# Redesigning a nanobody against DsrE

The target is the bacterial sulfur reduction protein DsrE: MSEEKEKIVFVATHAGEDPERATFPLMLANAAQSMDMEAVVVLQGDGVYLAKKGYADDITFPGLTPLKQLVENYVANGGKFLT

The starting binder is a nanobody, numbered sequentially along its chain: QVQLQESGGGLVQAGGSLRLSCKASGISISGILMTWYRQAPGKERELVALIYNVRLGFTVDSVKGRFTISRDNVQNTVYLEMNNLKPEDTAVYYCNADDGAIDEEYWGQGTQVTVSS

Structure prediction before any mutation:
Amino acid sequence: MSEEKEKIVFVATHAGEDPERATFPLMLANAAQSMDMEAVVVLQGDGVYLAKKGYADDITFPGLTPLKQLVENYVANGGKFLT
Amino acid sequence: QVQLQESGGGLVQAGGSLRLSCKASGISISGILMTWYRQAPGKERELVALIYNVRLGFTVDSVKGRFTISRDNVQNTVYLEMNNLKPEDTAVYYCNADDGAIDEEYWGQGTQVTVSS
């Protein structure tokens, strides 16, 4: 029997204006990928800025992994941003 | 109308345990990011834990290993199990629901947790 990956969609509606909320979808997407799930991040509202190269590089929030690292990991594991 | 109702707070001695509940009405928590925050007197509100579904949740480093977040989609409730409580955990704990699909955010009224030394 072949295994099918469970798919989960996260909606990102925040960017640099709210670093905490910008980080949550990527944290969850990374966690899903680490559990061998397919993660899809859909960008809406201010979240569309997260697709801009370099935009996330300086977005951080205390106690959370820097957004740059989360985006890099997400993409490296086959993640796509949809609009 | 959407409402979040926290419960389970109280006074407990250091090293003790409490379980907080956040019951949602007017909205299904299925597929919604549920978050616990806390705010101590004179301090900024801070993140404690978040959960997206039964398999995807996180706790911040300051409470990792002591607090566990979980959810029951059938009862439409999110839980925060707090073990080995310390006086610095004293705060009002707030439940938050963030429905990113419609860009709506909801807050509960909070529940007081007081940890005596």

All structures and effects of sequence changes described here come from computational prediction, not measurement.

1. Do L33I, L50R and D98V improve or worsen the starting binder? They greatly worsen predicted binding. Originally, both leucines rest on target F24, L50 also meets target L28, and D98 pairs with target R21. The variant cannot be placed reliably, so we can only infer that a charge in a greasy patch, or the missing acid, is costly. The starting design remains the reference, the best so far.

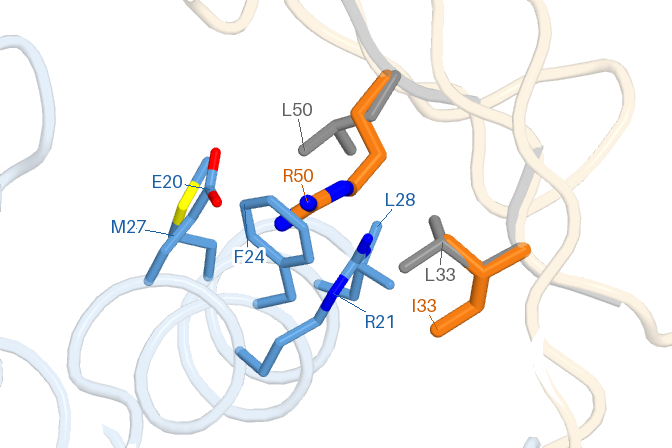
L33I and L50R, overlaid on the earlier pose near target F24 and L28, with old side chains gray, new ones orange and target residues blue. Here and below, any dashes link polar atoms that lie close in one sampled model; some don't hold up in repeat predictions, and the text doesn't count them.

2. What would you anticipate from L56M and D103S? Essentially no change in predicted binding. Methionine keeps target F10 and A32 and trades A31 for L28, M35 and M37, while serine loses a hydrogen bond to target T13. The effects may cancel, or both may be small. Neither change is kept.

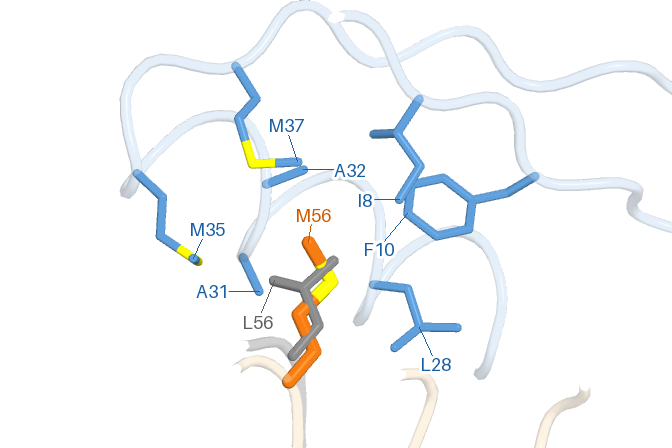
L56M among target F10, L28, A31, A32, M35 and M37.

3. Suppose G100A and E105R go in: what happens to binding? It is predicted to increase sharply, making this the reference. Alanine, like glycine, only grazes the target. Arginine gives up a salt bridge to target R21 and lies against it despite their like charges. Meanwhile, binder D103 gains a salt bridge to R21 and a hydrogen bond to target H14. That rearrangement may explain the gain, though neither change can be credited alone.

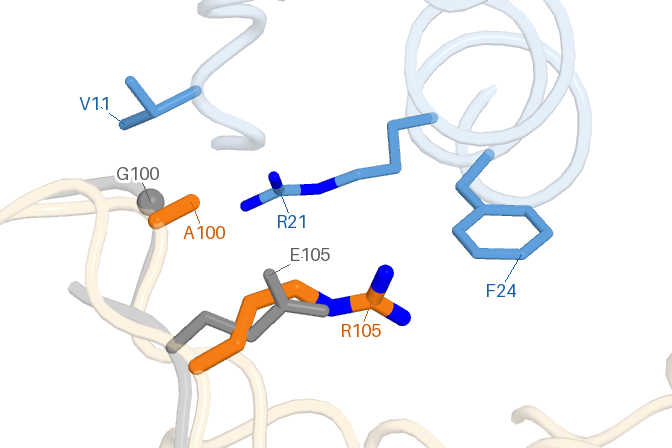
E105R and G100A with target V11, R21 and F24.

4. What happens to affinity with R55Y and R105D? Predicted affinity falls. Tyrosine still touches target M35 but cannot replace arginine's salt bridge to target E6. D105 pairs with target R21, while binder D103 loses its links to R21 and H14. The new pairing may not repay those losses.

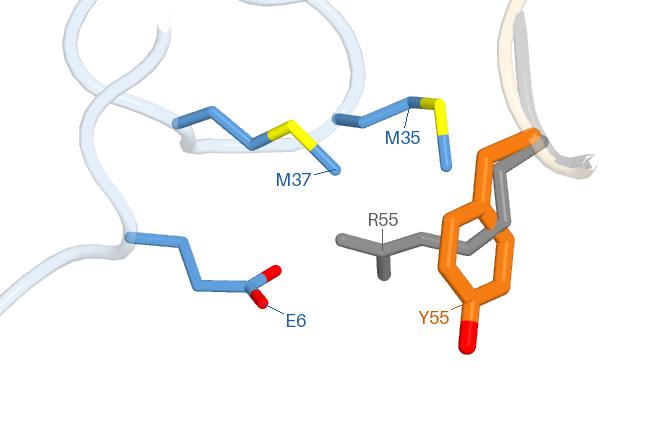
R55Y near target E6, M35 and M37.

5. Is the Y52W, D98V and R105E variant worth pursuing? No, it is predicted to bind far worse. The bulkier tryptophan keeps target F10 and L28 but loses I8. E105 gains a salt bridge to target R21, yet binder positions 98 and 103 both lose theirs, and D103 also lets go of target H14.

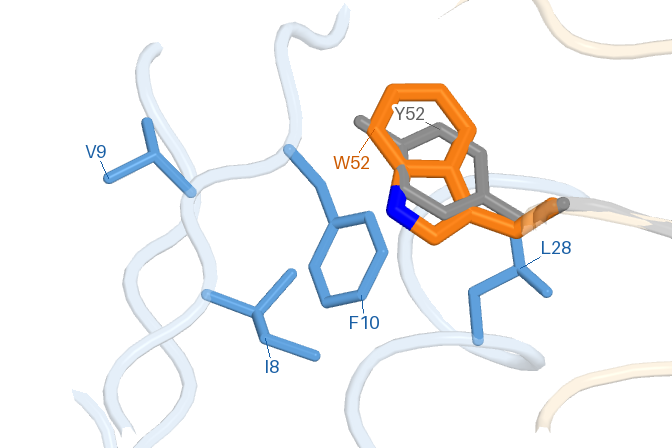
Y52W beside target I8, V9, F10 and L28.

6. Do Y52L, D103S and R105Y help or hurt binding? They hurt it badly in the prediction. Of tyrosine 52's target partners, I8, F10 and L28, leucine retains only F10. Serine drops the aspartate's bonds to target H14 and R21. Y105 reaches both residues, but a neutral ring cannot restore a salt bridge.

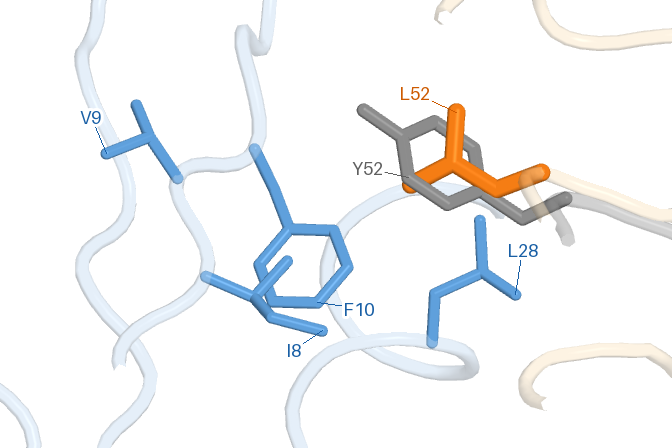
Y52L beside target I8, V9, F10 and L28.

7. What would you expect from L33P, L50F and R55Y? A steep decline in computed binding. Phenylalanine covers target F24 and L28, but proline loses hold of F24, and tyrosine forfeits the salt bridge to target E6. Binder D103 also loses its bonds to target H14 and R21. Extra nonpolar contact apparently cannot compensate.

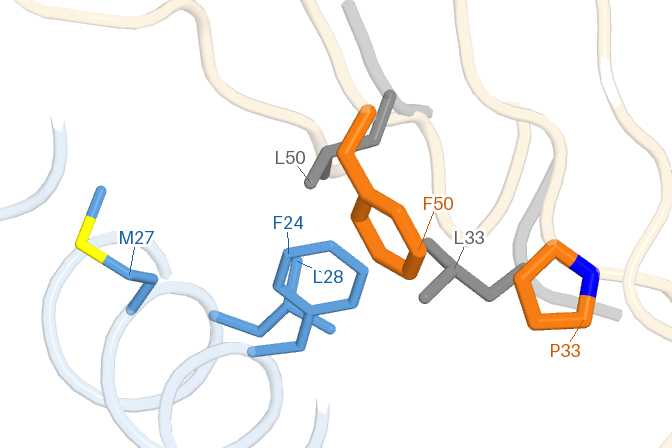
L50F and L33P with target F24, M27 and L28.

8. If R55Y, F58L and R105V are introduced, how does binding respond? Modelled binding decreases. Leucine stays on target M27 and exchanges L64 for L28 and A31, while valine touches target R21 without charge repulsion. Tyrosine again loses the pairing with target E6, a plausible cause that this combination does not isolate.

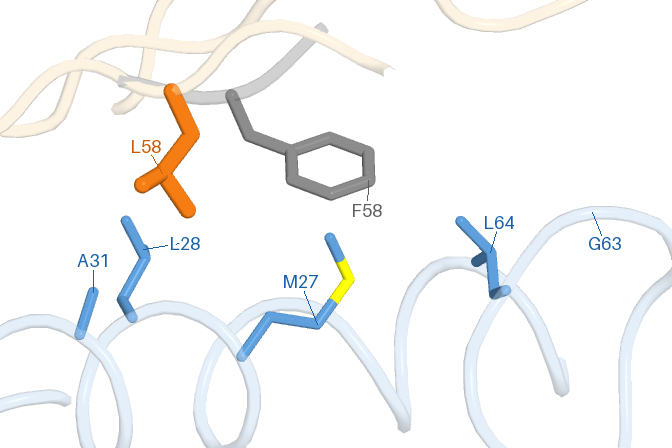
F58L among target M27, L28, A31 and L64.

9. Where does affinity go with F58Y and A100N? It is predicted to fall. Asparagine adds hydrogen bonds to target T13 and the V11 backbone, but tyrosine loses target L64, and binder D103 loses its bond to target H14. Polar groups must shed water to enter an interface, so the new bonds may yield little.

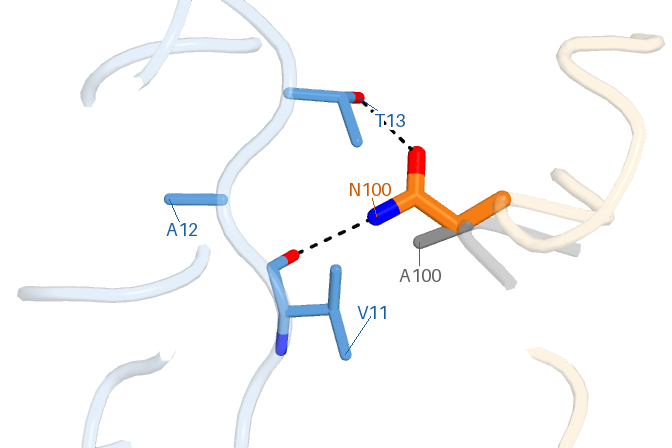
A100N beside target V11, A12 and T13.

10. Is a variant with L33I, Y52A, F58M and D103W worth taking further? No, its predicted binding is worse. Isoleucine shifts from target F24 to L28, the small alanine loses target I8 and F10, and methionine loses target L64. Tryptophan lies against target T13 and G45, in place of the aspartate's polar bonds to H14 and R21.

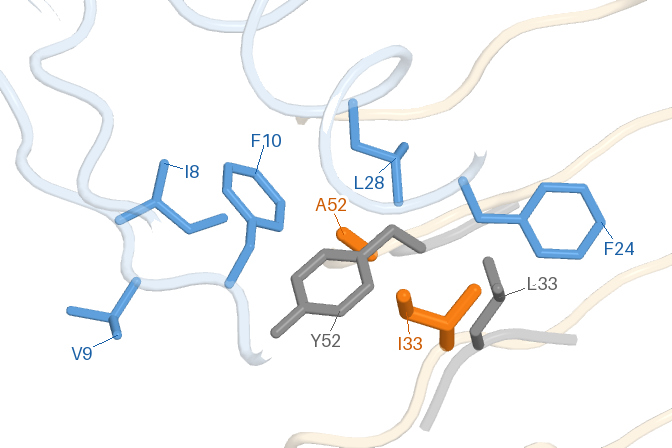
Y52A and L33I with target I8, F10, F24 and L28.

11. Do N53M and R105W strengthen or weaken binding? They weaken it in the prediction. Methionine settles against target I8, which asparagine only brushes, but binder Y52 loses that same contact. Tryptophan stays on target R21 and removes the like charge. These contacts do not clearly explain the decline.

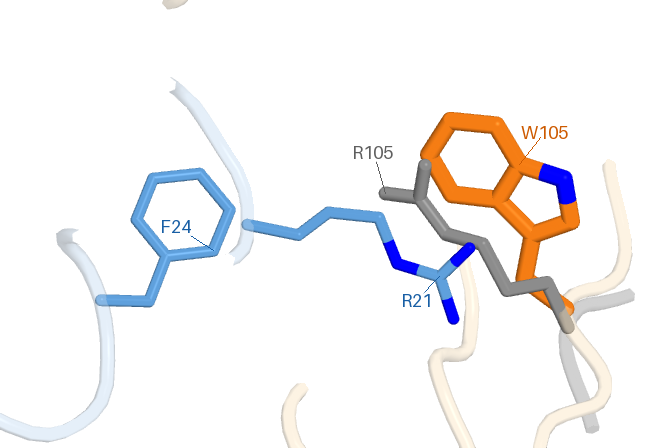
R105W near target R21 and F24.

12. What outcome would you anticipate for L33A, L50Y and F58Y? A large decline in predicted binding. Both leucine contacts with target F24 disappear: alanine makes no lasting contact, and Y50 meets target L28 instead. Y58 keeps target M27 but loses L64. Reduced cover for the F24 ring is a likely contributor.

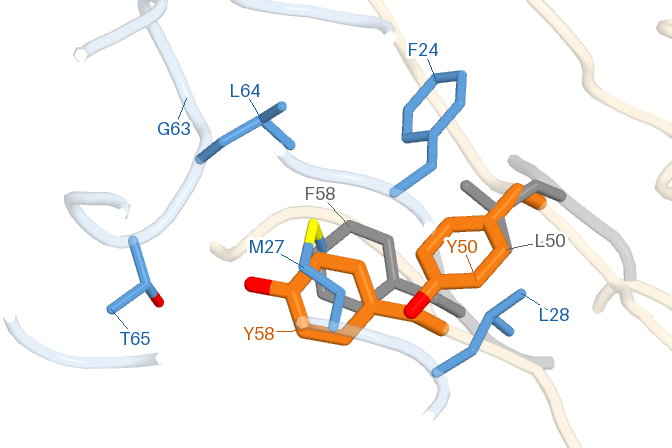
F58Y and L50Y with target F24, M27, L28 and L64.

13. Suppose the binder takes S28T, D98L and A100L: what happens? Predicted binding increases, and this replaces the trial 3 design as the reference. L98 trades a salt bridge for nonpolar contact with target R21 and F24. Leucine's reach may matter, since the shorter valine in trial 5 only skims R21. Binder L100 touches the target lightly and T28 has no lasting contact, though no change is tested alone.

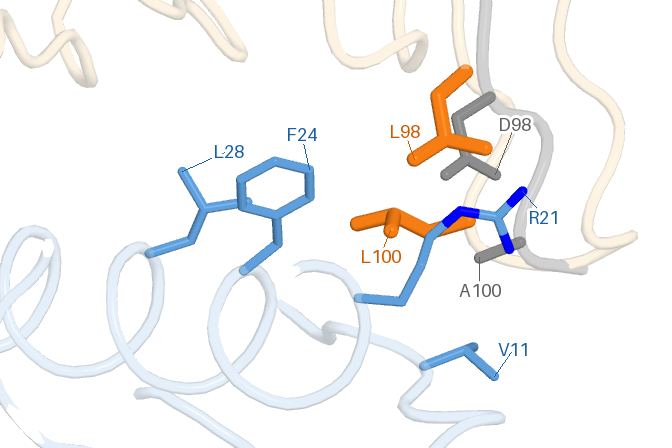
D98L and A100L with target V11, R21, F24 and L28.

14. What happens to affinity with L56F, F58H, I102R and R105D? Predicted affinity rises, and all four enter the reference. Where leucine meets only target A31 and A32, phenylalanine also reaches I8, L28, M35 and M37, apparently filling a hydrophobic hollow. Histidine keeps target M27 and swaps L64 for a hydrogen bond to the G63 backbone. D105 forms a salt bridge with target R21, while position 102 remains without a steady partner. R105D also appears in the unsuccessful trial 4, so its companions seem to matter.

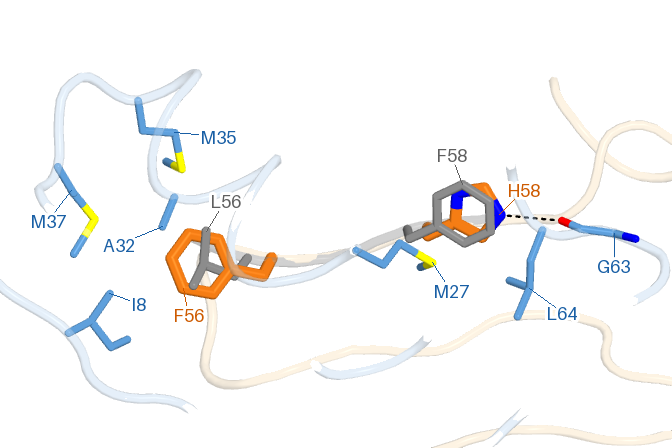
L56F and F58H with target I8, M27, A32, M35, M37 and G63.

15. Is the Y52L and R55I variant worth pursuing? No, it is expected to bind worse. Leucine preserves contact with target F10 and L28, but isoleucine loses the salt bridge to target E6 and most of arginine's contact with M35 and M37. Binder F56 also loses target I8 and M35, suggesting that its neighbours help position it.

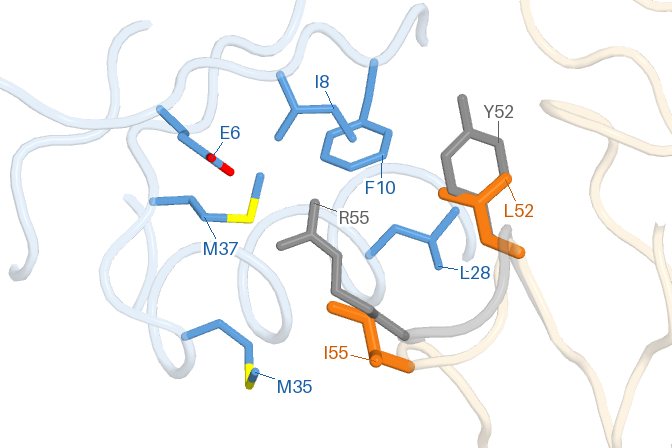
Y52L and R55I with target E6, F10, L28, M35 and M37.

16. Do D103G and D105E improve or worsen binding? They worsen it greatly in the prediction. Glycine has no side chain to replace the aspartate's contacts with target T13 and H14. Glutamate preserves the salt bridge to target R21, but binder L98 loses contact with that arginine. Keeping the charge pair appears insufficient.

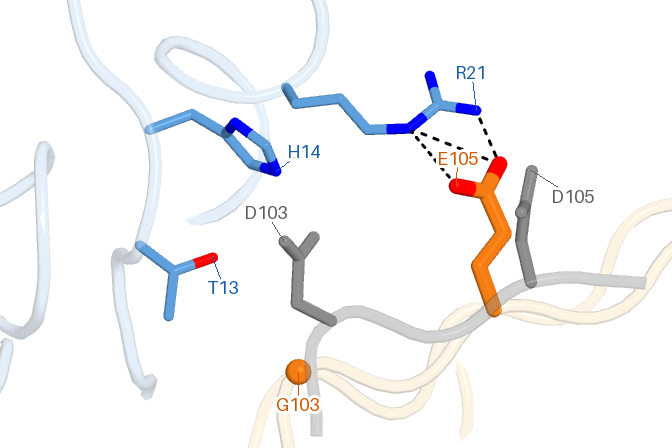
D103G and D105E with target T13, H14 and R21.

17. What would you expect from F56W, A101M, D103T and D105Y? A sharp decline in predicted binding. Tryptophan retains only target A31 and M35, perhaps because it is too large, and methionine loosens the contact with target V11. Threonine loses target H14, and tyrosine cannot form a salt bridge with target R21. Binder R55 also parts from target E6.

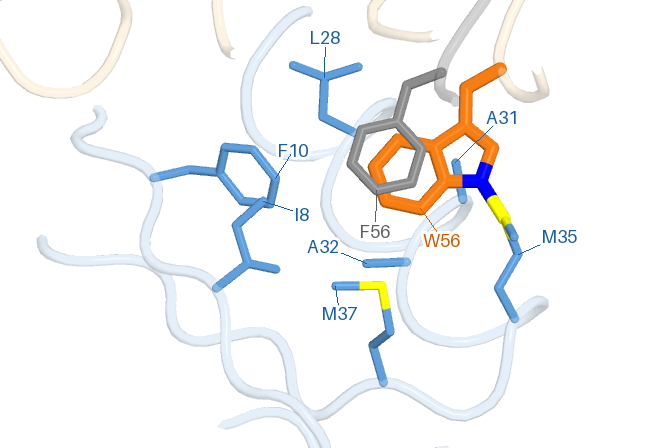
F56W among target I8, L28, A31, A32, M35 and M37.

The best design comes from trial 14 and is predicted to bind far better than the start, with a confidently modelled interface. It carries S28T, L56F, F58H, D98L, G100L, I102R and E105D.

Its sequence is: QVQLQESGGGLVQAGGSLRLSCKASGITISGILMTWYRQAPGKERELVALIYNVRFGHTVDSVKGRFTISRDNVQNTVYLEMNNLKPEDTAVYYCNALDLARDEDYWGQGTQVTVSS

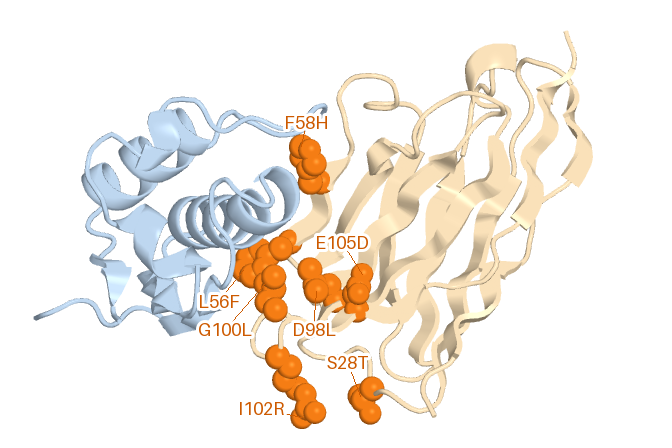
The final complex, with the target pale blue, the binder pale orange and side chains that differ from the start as orange spheres.

What does DsrE want from a binder? The predictions favor a hydrophobic centre with polar anchors around it, although every trial combines changes, so individual preferences are inferred. Binder leucines 33, 50 and 98 surround target F24. In CDR2, Y52 covers target F10 and L28, phenylalanine at 56 fits the patch around target A31 and M35, and histidine at 58 offers both a ring and a hydrogen bond.

The favored anchors are arginine at 55 for target E6, aspartate at 103 for target T13 and H14, and the unvaried Y37 for target E20. Position 105 depends on context: aspartate pairs with target R21 in the best design, but arginine also features in a large gain. The predictions argue against disturbing leucines 33 and 50 together, replacing Y52 or R55, enlarging 56 to tryptophan, or removing D103 once it engages target H14.